User: One helical leucine of my target, a DUF1450 domain-containing protein from Bacillaceae, touches all three binding loops of my nanobody.

Target: MRVNRIECCLINRLNGSDELLSSLEEKENVRIETFNCIGNCLICSTKFHTILNGNRYVADTPDELKKLIVSNL

Starting nanobody, numbered sequentially: QVQLQESGGGLVQAGGSLRLSCTTSGLTSSIDAVSWFRQAPGEEREFVGAIIVADGYADYADSVKGRFTISRDNAKNTFYLQMNSLKTEDTAVYYCAAVIVDRARRDRLEYYWGQGTQVTVSS

Predicted complex (target, then binder):
Amino acid sequence: MRVNRIECCLINRLNGSDELLSSLEEKENVRIETFNCIGNCLICSTKFHTILNGNRYVADTPDELKKLIVSNL
Amino acid sequence: QVQLQESGGGLVQAGGSLRLSCTTSGLTSSIDAVSWFRQAPGEEREFVGAIIVADGYADYADSVKGRFTISRDNAKNTFYLQMNSLKTEDTAVYYCAAVIVDRARRDRLEYYWGQGTQVTVSS
Repeated sequence: MRVNRIECCLINRLNGSDELLSSLEEKENVRIETFNCIGNCLICSTKFHTILNGNRYVADTPDELKKLIVSNL
Repeated sequence: QVQLQESGGGLVQAGGSLRLSCTTSGLTSSIDAVSWFRQAPGEEREFVGAIIVADGYADYADSVKGRFTISRDNAKNTFYLQMNSLKTEDTAVYYCAAVIVDRARRDRLEYYWGQGTQVTVSS
């Protein structure tokens, strides 16, 4: 059985992605790992991004990022 | 527990500057970030900016980027929010929060809040 690994940066969570990630844990087989940086701090500064199962996903809003994550679980 | 107290709020004219302070006490060694949020009447709480304690990296909401700066005084366990070029839309209650990533509970974020300090920017 697959556990989906989501890596995220702390400041993205504080800026809004924490709600998205909490909702995914309730509904999906998801493990969240939080780091100070997941590479490319410029992306964290202007967009929301995660690494899902080794693949990077970027979006302008938490809702858009959630759709990308859900589509690729 | 971590306790936080904000200070430094007040009335300032548009274009002016103000520095807020956030003093932390208690079990402060586990704090991963200190963040500032603000809430205007009738609105939801809004992220302003945060500093990562381990390396001092800070970043900010787009609405304040270039105008606000977060810094730390290690000797006093105090974090500052320097607010420059203030606008009337910056009027809000400002809160600092200590944020701890609970590694034992699936990286759950735990927030410890101050009581808030009012900032009023007049035209």

Expert: That is target L10. Beside it, target I11 and L14 extend a hydrophobic patch, while the binder's CDR3 reaches the strand from target V30 to T34. All structures and binding effects here come from prediction, not laboratory measurement.

User: In CDR3, V101 rests on target L10 and T34, while R106 touches target E25 and hydrogen-bonds to the V30 backbone. Is V101I/R106N an improvement?

Expert: Yes, a predicted improvement, making it the best design so far. I101 keeps both contacts. N106 hydrogen-bonds to target E25 and the V30 and I32 backbone, and binder D107 gains a bond to the T34 side chain. A short amide may suit the strand, though either substitution could be responsible.

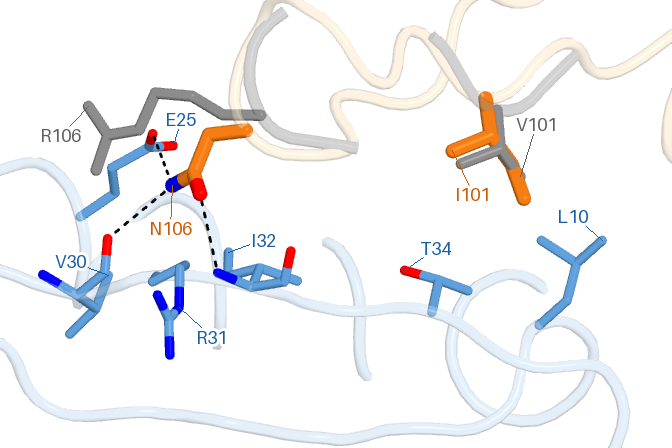
V101I/R106N near target L10, E25, I32 and T34, with old side chains gray, new ones orange and target residues blue. These views use one predicted model apiece and draw its polar contacts as dashes; the text follows the consensus of the predictions, so the two can differ.

User: R103 and D107 both hydrogen-bond to target T34, and D107 also contacts R13, I32 and E33. Does R103G/D107S tend to improve or spoil binding?

Expert: It is predicted to spoil it badly. G103 loses contact, and S107 turns toward target E25. Binder N106 bonds to T34 instead, apparently a poor replacement.

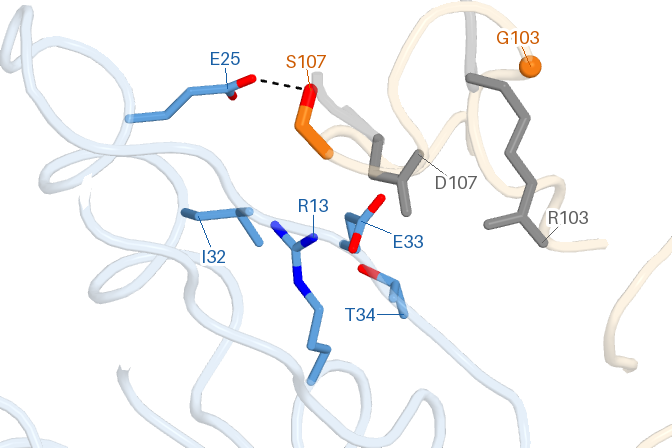
R103G/D107S near target R13, E25 and T34.

User: S35 in CDR1 grazes target L14, and D107 holds T34. Should I order S35G/D107F?

Expert: No, predicted binding drops sharply. G35 makes no lasting contact. F107 lies against target E33 and T34, but its ring cannot supply aspartate's hydrogen bonds, which may explain the drop. Binder R103 also releases T34.

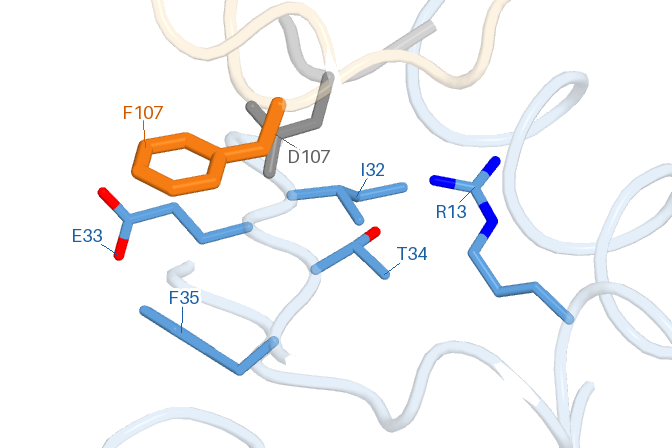
D107F near target R13, E33 and T34.

User: A33 in CDR1 and I101 both touch target L10. If built, would A33F/I101Y beat the best design so far?

Expert: Probably not; it is expected to fall far short. No reliable binding arrangement emerges. Two aromatic rings may be too much for the space around L10.

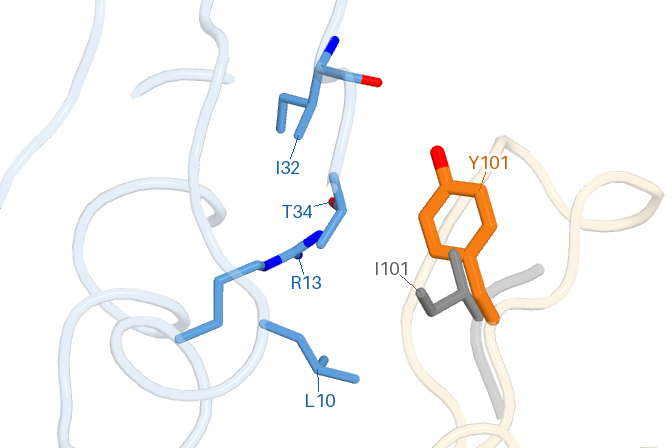
I101Y laid onto the earlier design's pose, near target L10 and T34.

User: Y57 in CDR2 touches target I11, I101 touches L10 and T34, and D107 bonds to T34. Does Y57F/I101L/D107S weaken binding?

Expert: Yes, greatly, in the prediction. F57 keeps target I11, but L101 loses L10 and S107 only brushes the target. Binder R103 and N106 each lose a bond to the strand, suggesting a loosened CDR3.

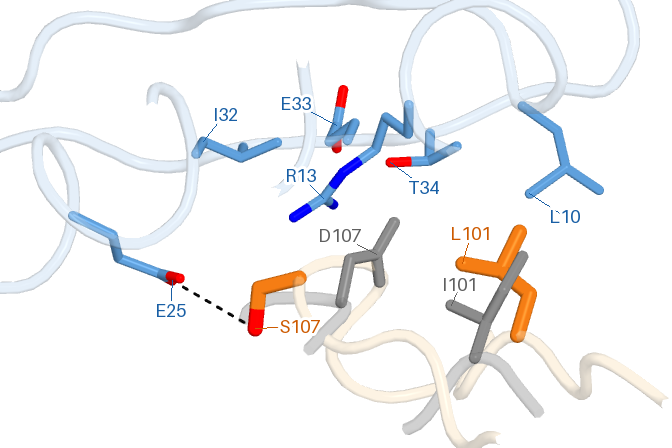
I101L/D107S near target L10, I32 and T34.

User: Summarise the consequence of R103S/D107S, which replaces two hydrogen-bond partners of target T34.

Expert: Greatly reduced predicted binding. S103 makes no stable contact, and S107 again shifts toward target E25. Serine at 103 seems no more useful than glycine, though D107S accompanies both.

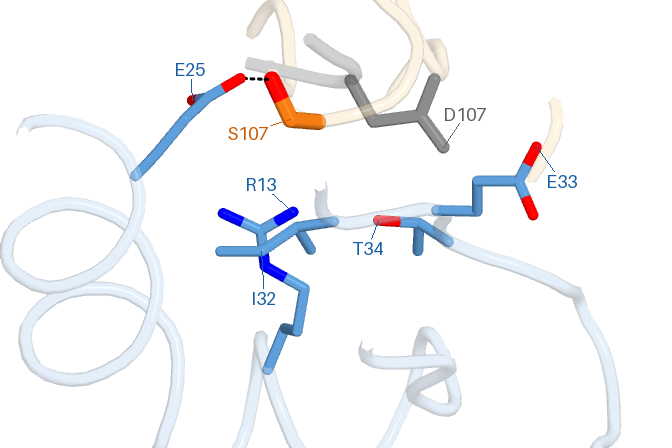
D107S near target E25, I32 and T34.

User: A33 touches target L10, and L109 in CDR3 sits against L10, R13 and D18. Does A33Y/L109W improve binding?

Expert: No, it is a large predicted regression. The complex cannot be placed with confidence. Crowding around target L10 is again plausible, from either ring or both.

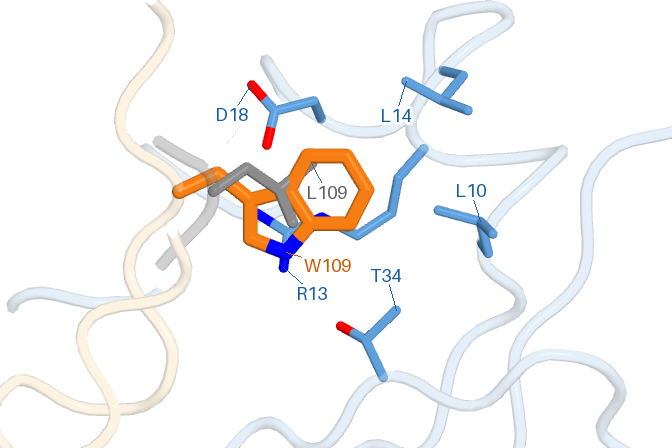
L109W near target L10, R13 and D18.

User: I52 in CDR2 touches target L10, I11 and N36, and D107 bonds to T34. Does I52V/D107S help or hurt?

Expert: It hurts predicted binding, though less severely. The shorter V52 loses target L10. S107 bonds to the I32 and T34 backbone but not the T34 side chain. Keeping that backbone bond may soften the loss.

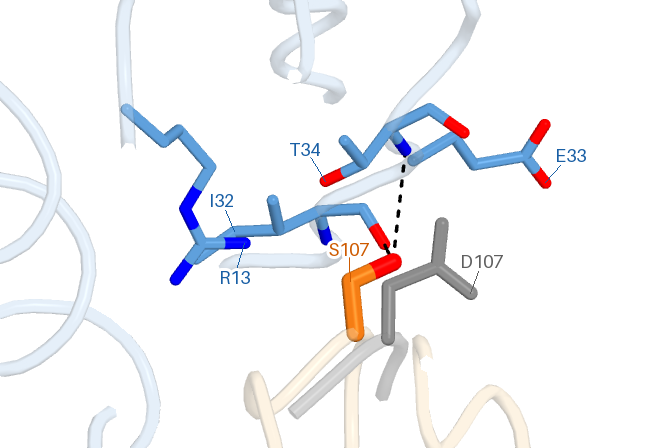
D107S near target R13, I32 and T34.

User: A50 in CDR2 skims target I11 and L14, V99 in CDR3 rests on L14, and N106 bonds to E25 and the strand. Would A50G/V99Y/N106R bind better or worse?

Expert: Much worse, by prediction, with no dependable pose to inspect. Tyrosine may crowd target L14 and arginine may give up strand bonds, but the cause is unresolved.

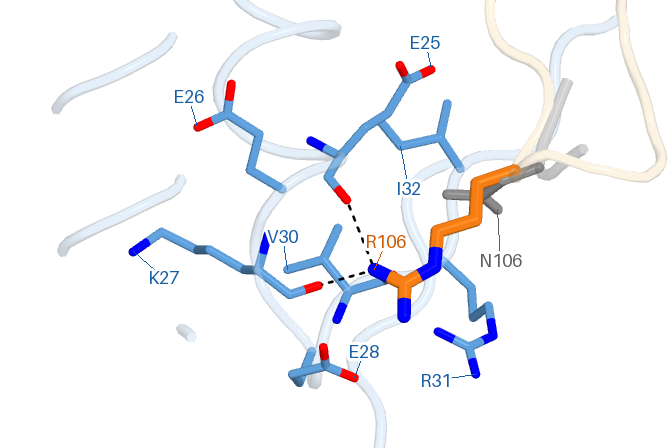
N106R near target E25, V30 and I32.

User: In CDR2, I52 touches target L10, I11 and N36, A54 has no regular partner, and D59 touches I11 and bonds to S45. Would I52L/A54S/D59S come out ahead?

Expert: Most likely, yes; it is predicted to bind better and becomes the best design so far. L52 keeps all three contacts, and S54 hydrogen-bonds to target N36. S59 retains I11, while binder Y57 bonds to S45 in place of D59 and K65. The added hydroxyl at 54 may help, but its effect is not isolated.

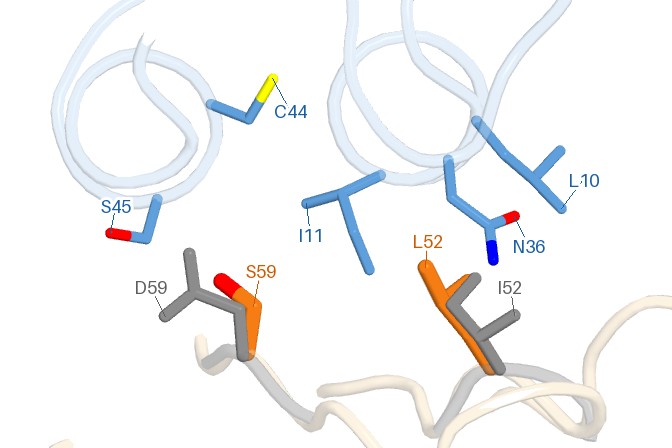
I52L/D59S near target L10, I11, N36 and S45.

User: A33 still touches target L10, and D107 still bonds to T34. Does A33L/D107E weaken binding?

Expert: Yes, heavily, in the model, which finds no convincing pose. Glutamate keeps the charge but may overshoot target T34, and leucine may crowd L10.

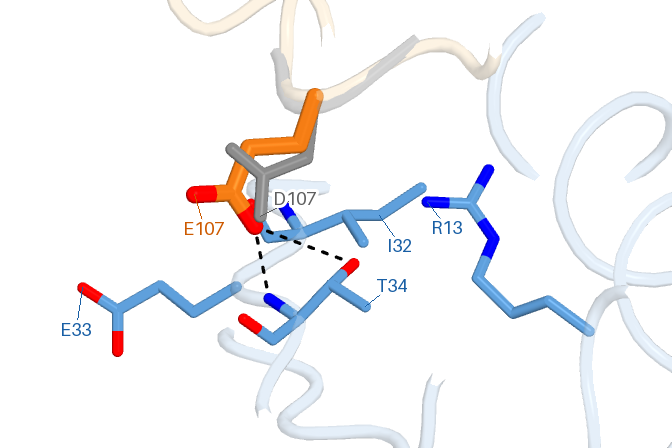
D107E near target R13 and T34.

User: L52 covers target L10, I11 and N36, N106 bonds to E25, V30 and I32, and D107 to T34. What follows from L52I/N106G/D107S?

Expert: Predicted binding is much reduced. I52 keeps the same partners, but G106 merely grazes target I32 and S107 retains only its backbone bond to R13. CDR3 appears to lose its grip on the strand.

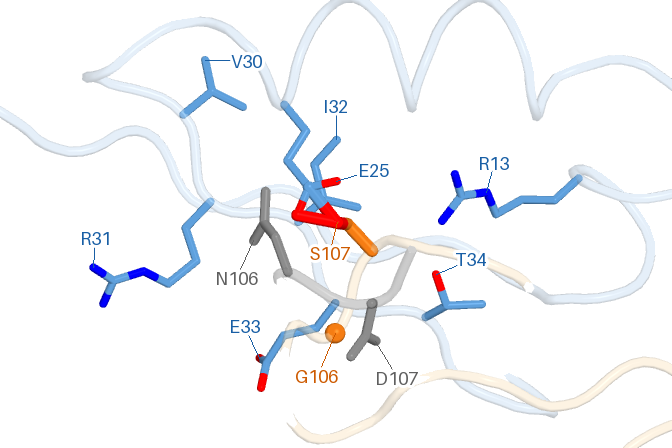
N106G/D107S near target R13, V30, I32 and T34.

User: Is N106G/D107S alone, replacing those two strand contacts but keeping L52, an improvement?

Expert: No, it is another large predicted regression, so the drop does not require L52I. G106 makes a backbone bond to target T34 and S107 bonds to E25, but these apparently cannot replace the asparagine and aspartate side chains.

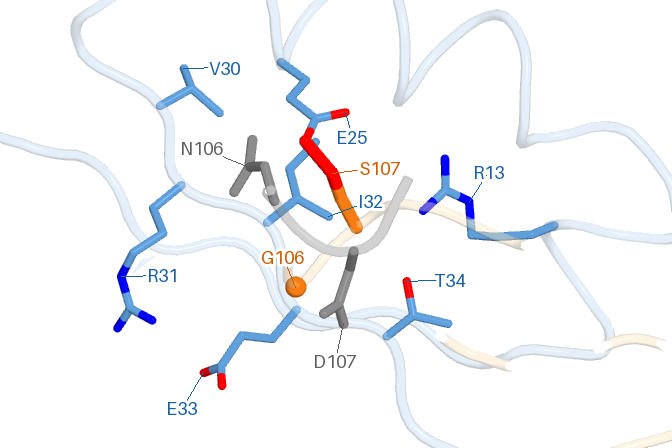
N106G/D107S near target E25, I32 and T34.

User: S35 grazes target L14, while Y57 touches I11 and bonds to S45. Does S35G/Y57T improve or spoil binding?

Expert: It seems to do neither in the prediction, so the best design so far stands. Neither new residue holds a contact, suggesting that Y57's interactions are dispensable here. It also points to D107F as the problem in the earlier S35G mutant.

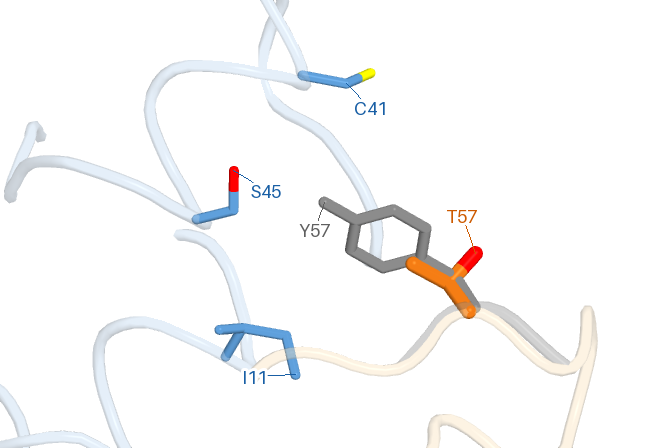
Y57T near target I11, C41 and S45.

User: L52 and D55 in CDR2 both contact target N36, and N106 bonds to E25 and the strand. Is L52I/D55Y/N106R worth ordering?

Expert: No, expected binding is far worse. I52 keeps its contacts, and Y55 bonds to the target N36 backbone. R106 forms a salt bridge with E25 but loses the V30 and I32 bonds, while binder D107 loses the T34 side chain bond. Charge pairing probably cannot replace strand bonding, although Y55 may contribute to the drop.

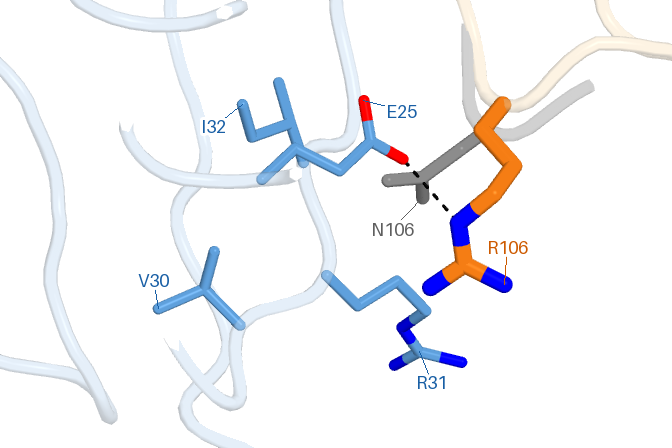
N106R near target E25, V30 and I32.

User: I101 touches target L10 and T34, and N106 holds E25, V30 and I32. Would I101V/N106Y beat the best design so far?

Expert: Probably not; it is modelled as far weaker. V101 keeps both partners, but Y106 makes only glancing contact, and binder D107 again loses its bond to the target T34 side chain. Losing the amide is the likelier cause.

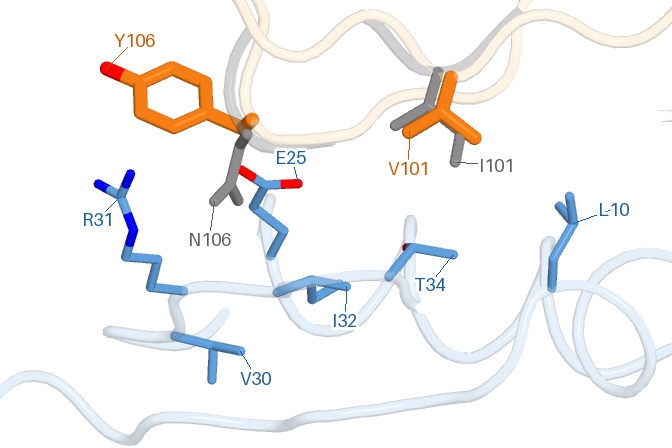
I101V/N106Y near target L10, E25, I32 and T34.

User: S35 grazes target L14, and Y111 in CDR3 lies against it. Does S35G/Y111W weaken binding?

Expert: No, it strengthens predicted binding and is carried forward. G35 still brushes target L14, and W111 covers it while hydrogen-bonding to D18. Binder A33 now reaches L14, and R108 forms a salt bridge with target E25. Tryptophan's broad ring and NH plausibly suit this partly polar edge, though G35 may help make room.

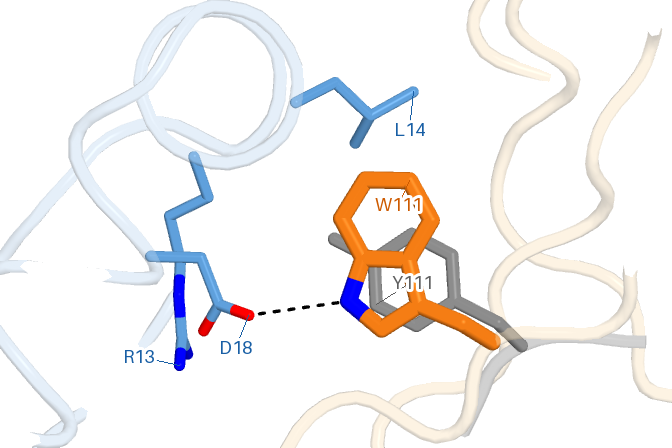
Y111W near target R13, L14 and D18.

User: Which design is best overall, and what does this target want?

Expert: The best carries S35G/I52L/A54S/D59S/V101I/R106N/Y111W. It is predicted to bind far better than the start, with a confidently modelled interface.

Final sequence: QVQLQESGGGLVQAGGSLRLSCTTSGLTSSIDAVGWFRQAPGEEREFVGAILVSDGYASYADSVKGRFTISRDNAKNTFYLQMNSLKTEDTAVYYCAAVIIDRARNDRLEWYWGQGTQVTVSS

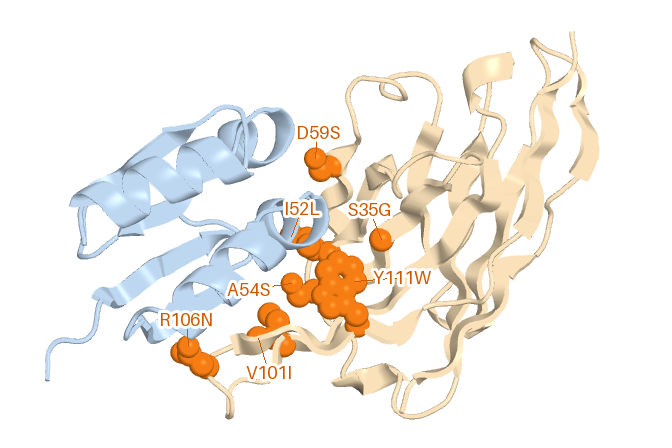
The final complex, target pale blue and binder pale orange, with side chains that differ from the start as orange spheres.

The predictions favor short polar side chains against the target's strand: binder N106 for E25 and the V30 and I32 backbone, and D107 for T34, supported by R103. Every mutant replacing N106 or D107 fares worse, though always with other substitutions present.

Over target L10, I11 and L14, they favor modest hydrophobic residues at binder A33, L52, V99, I101 and L109, alongside framework F47. At the edges, they favor hydrogen-bond partners: binder S54 and D55 for target N36, and W111 for D18. Binder Y57 appears replaceable.

Avoid added bulk around target L10, especially at binder position 33, and avoid trading the strand's hydrogen bonds for aromatic contact or a salt bridge.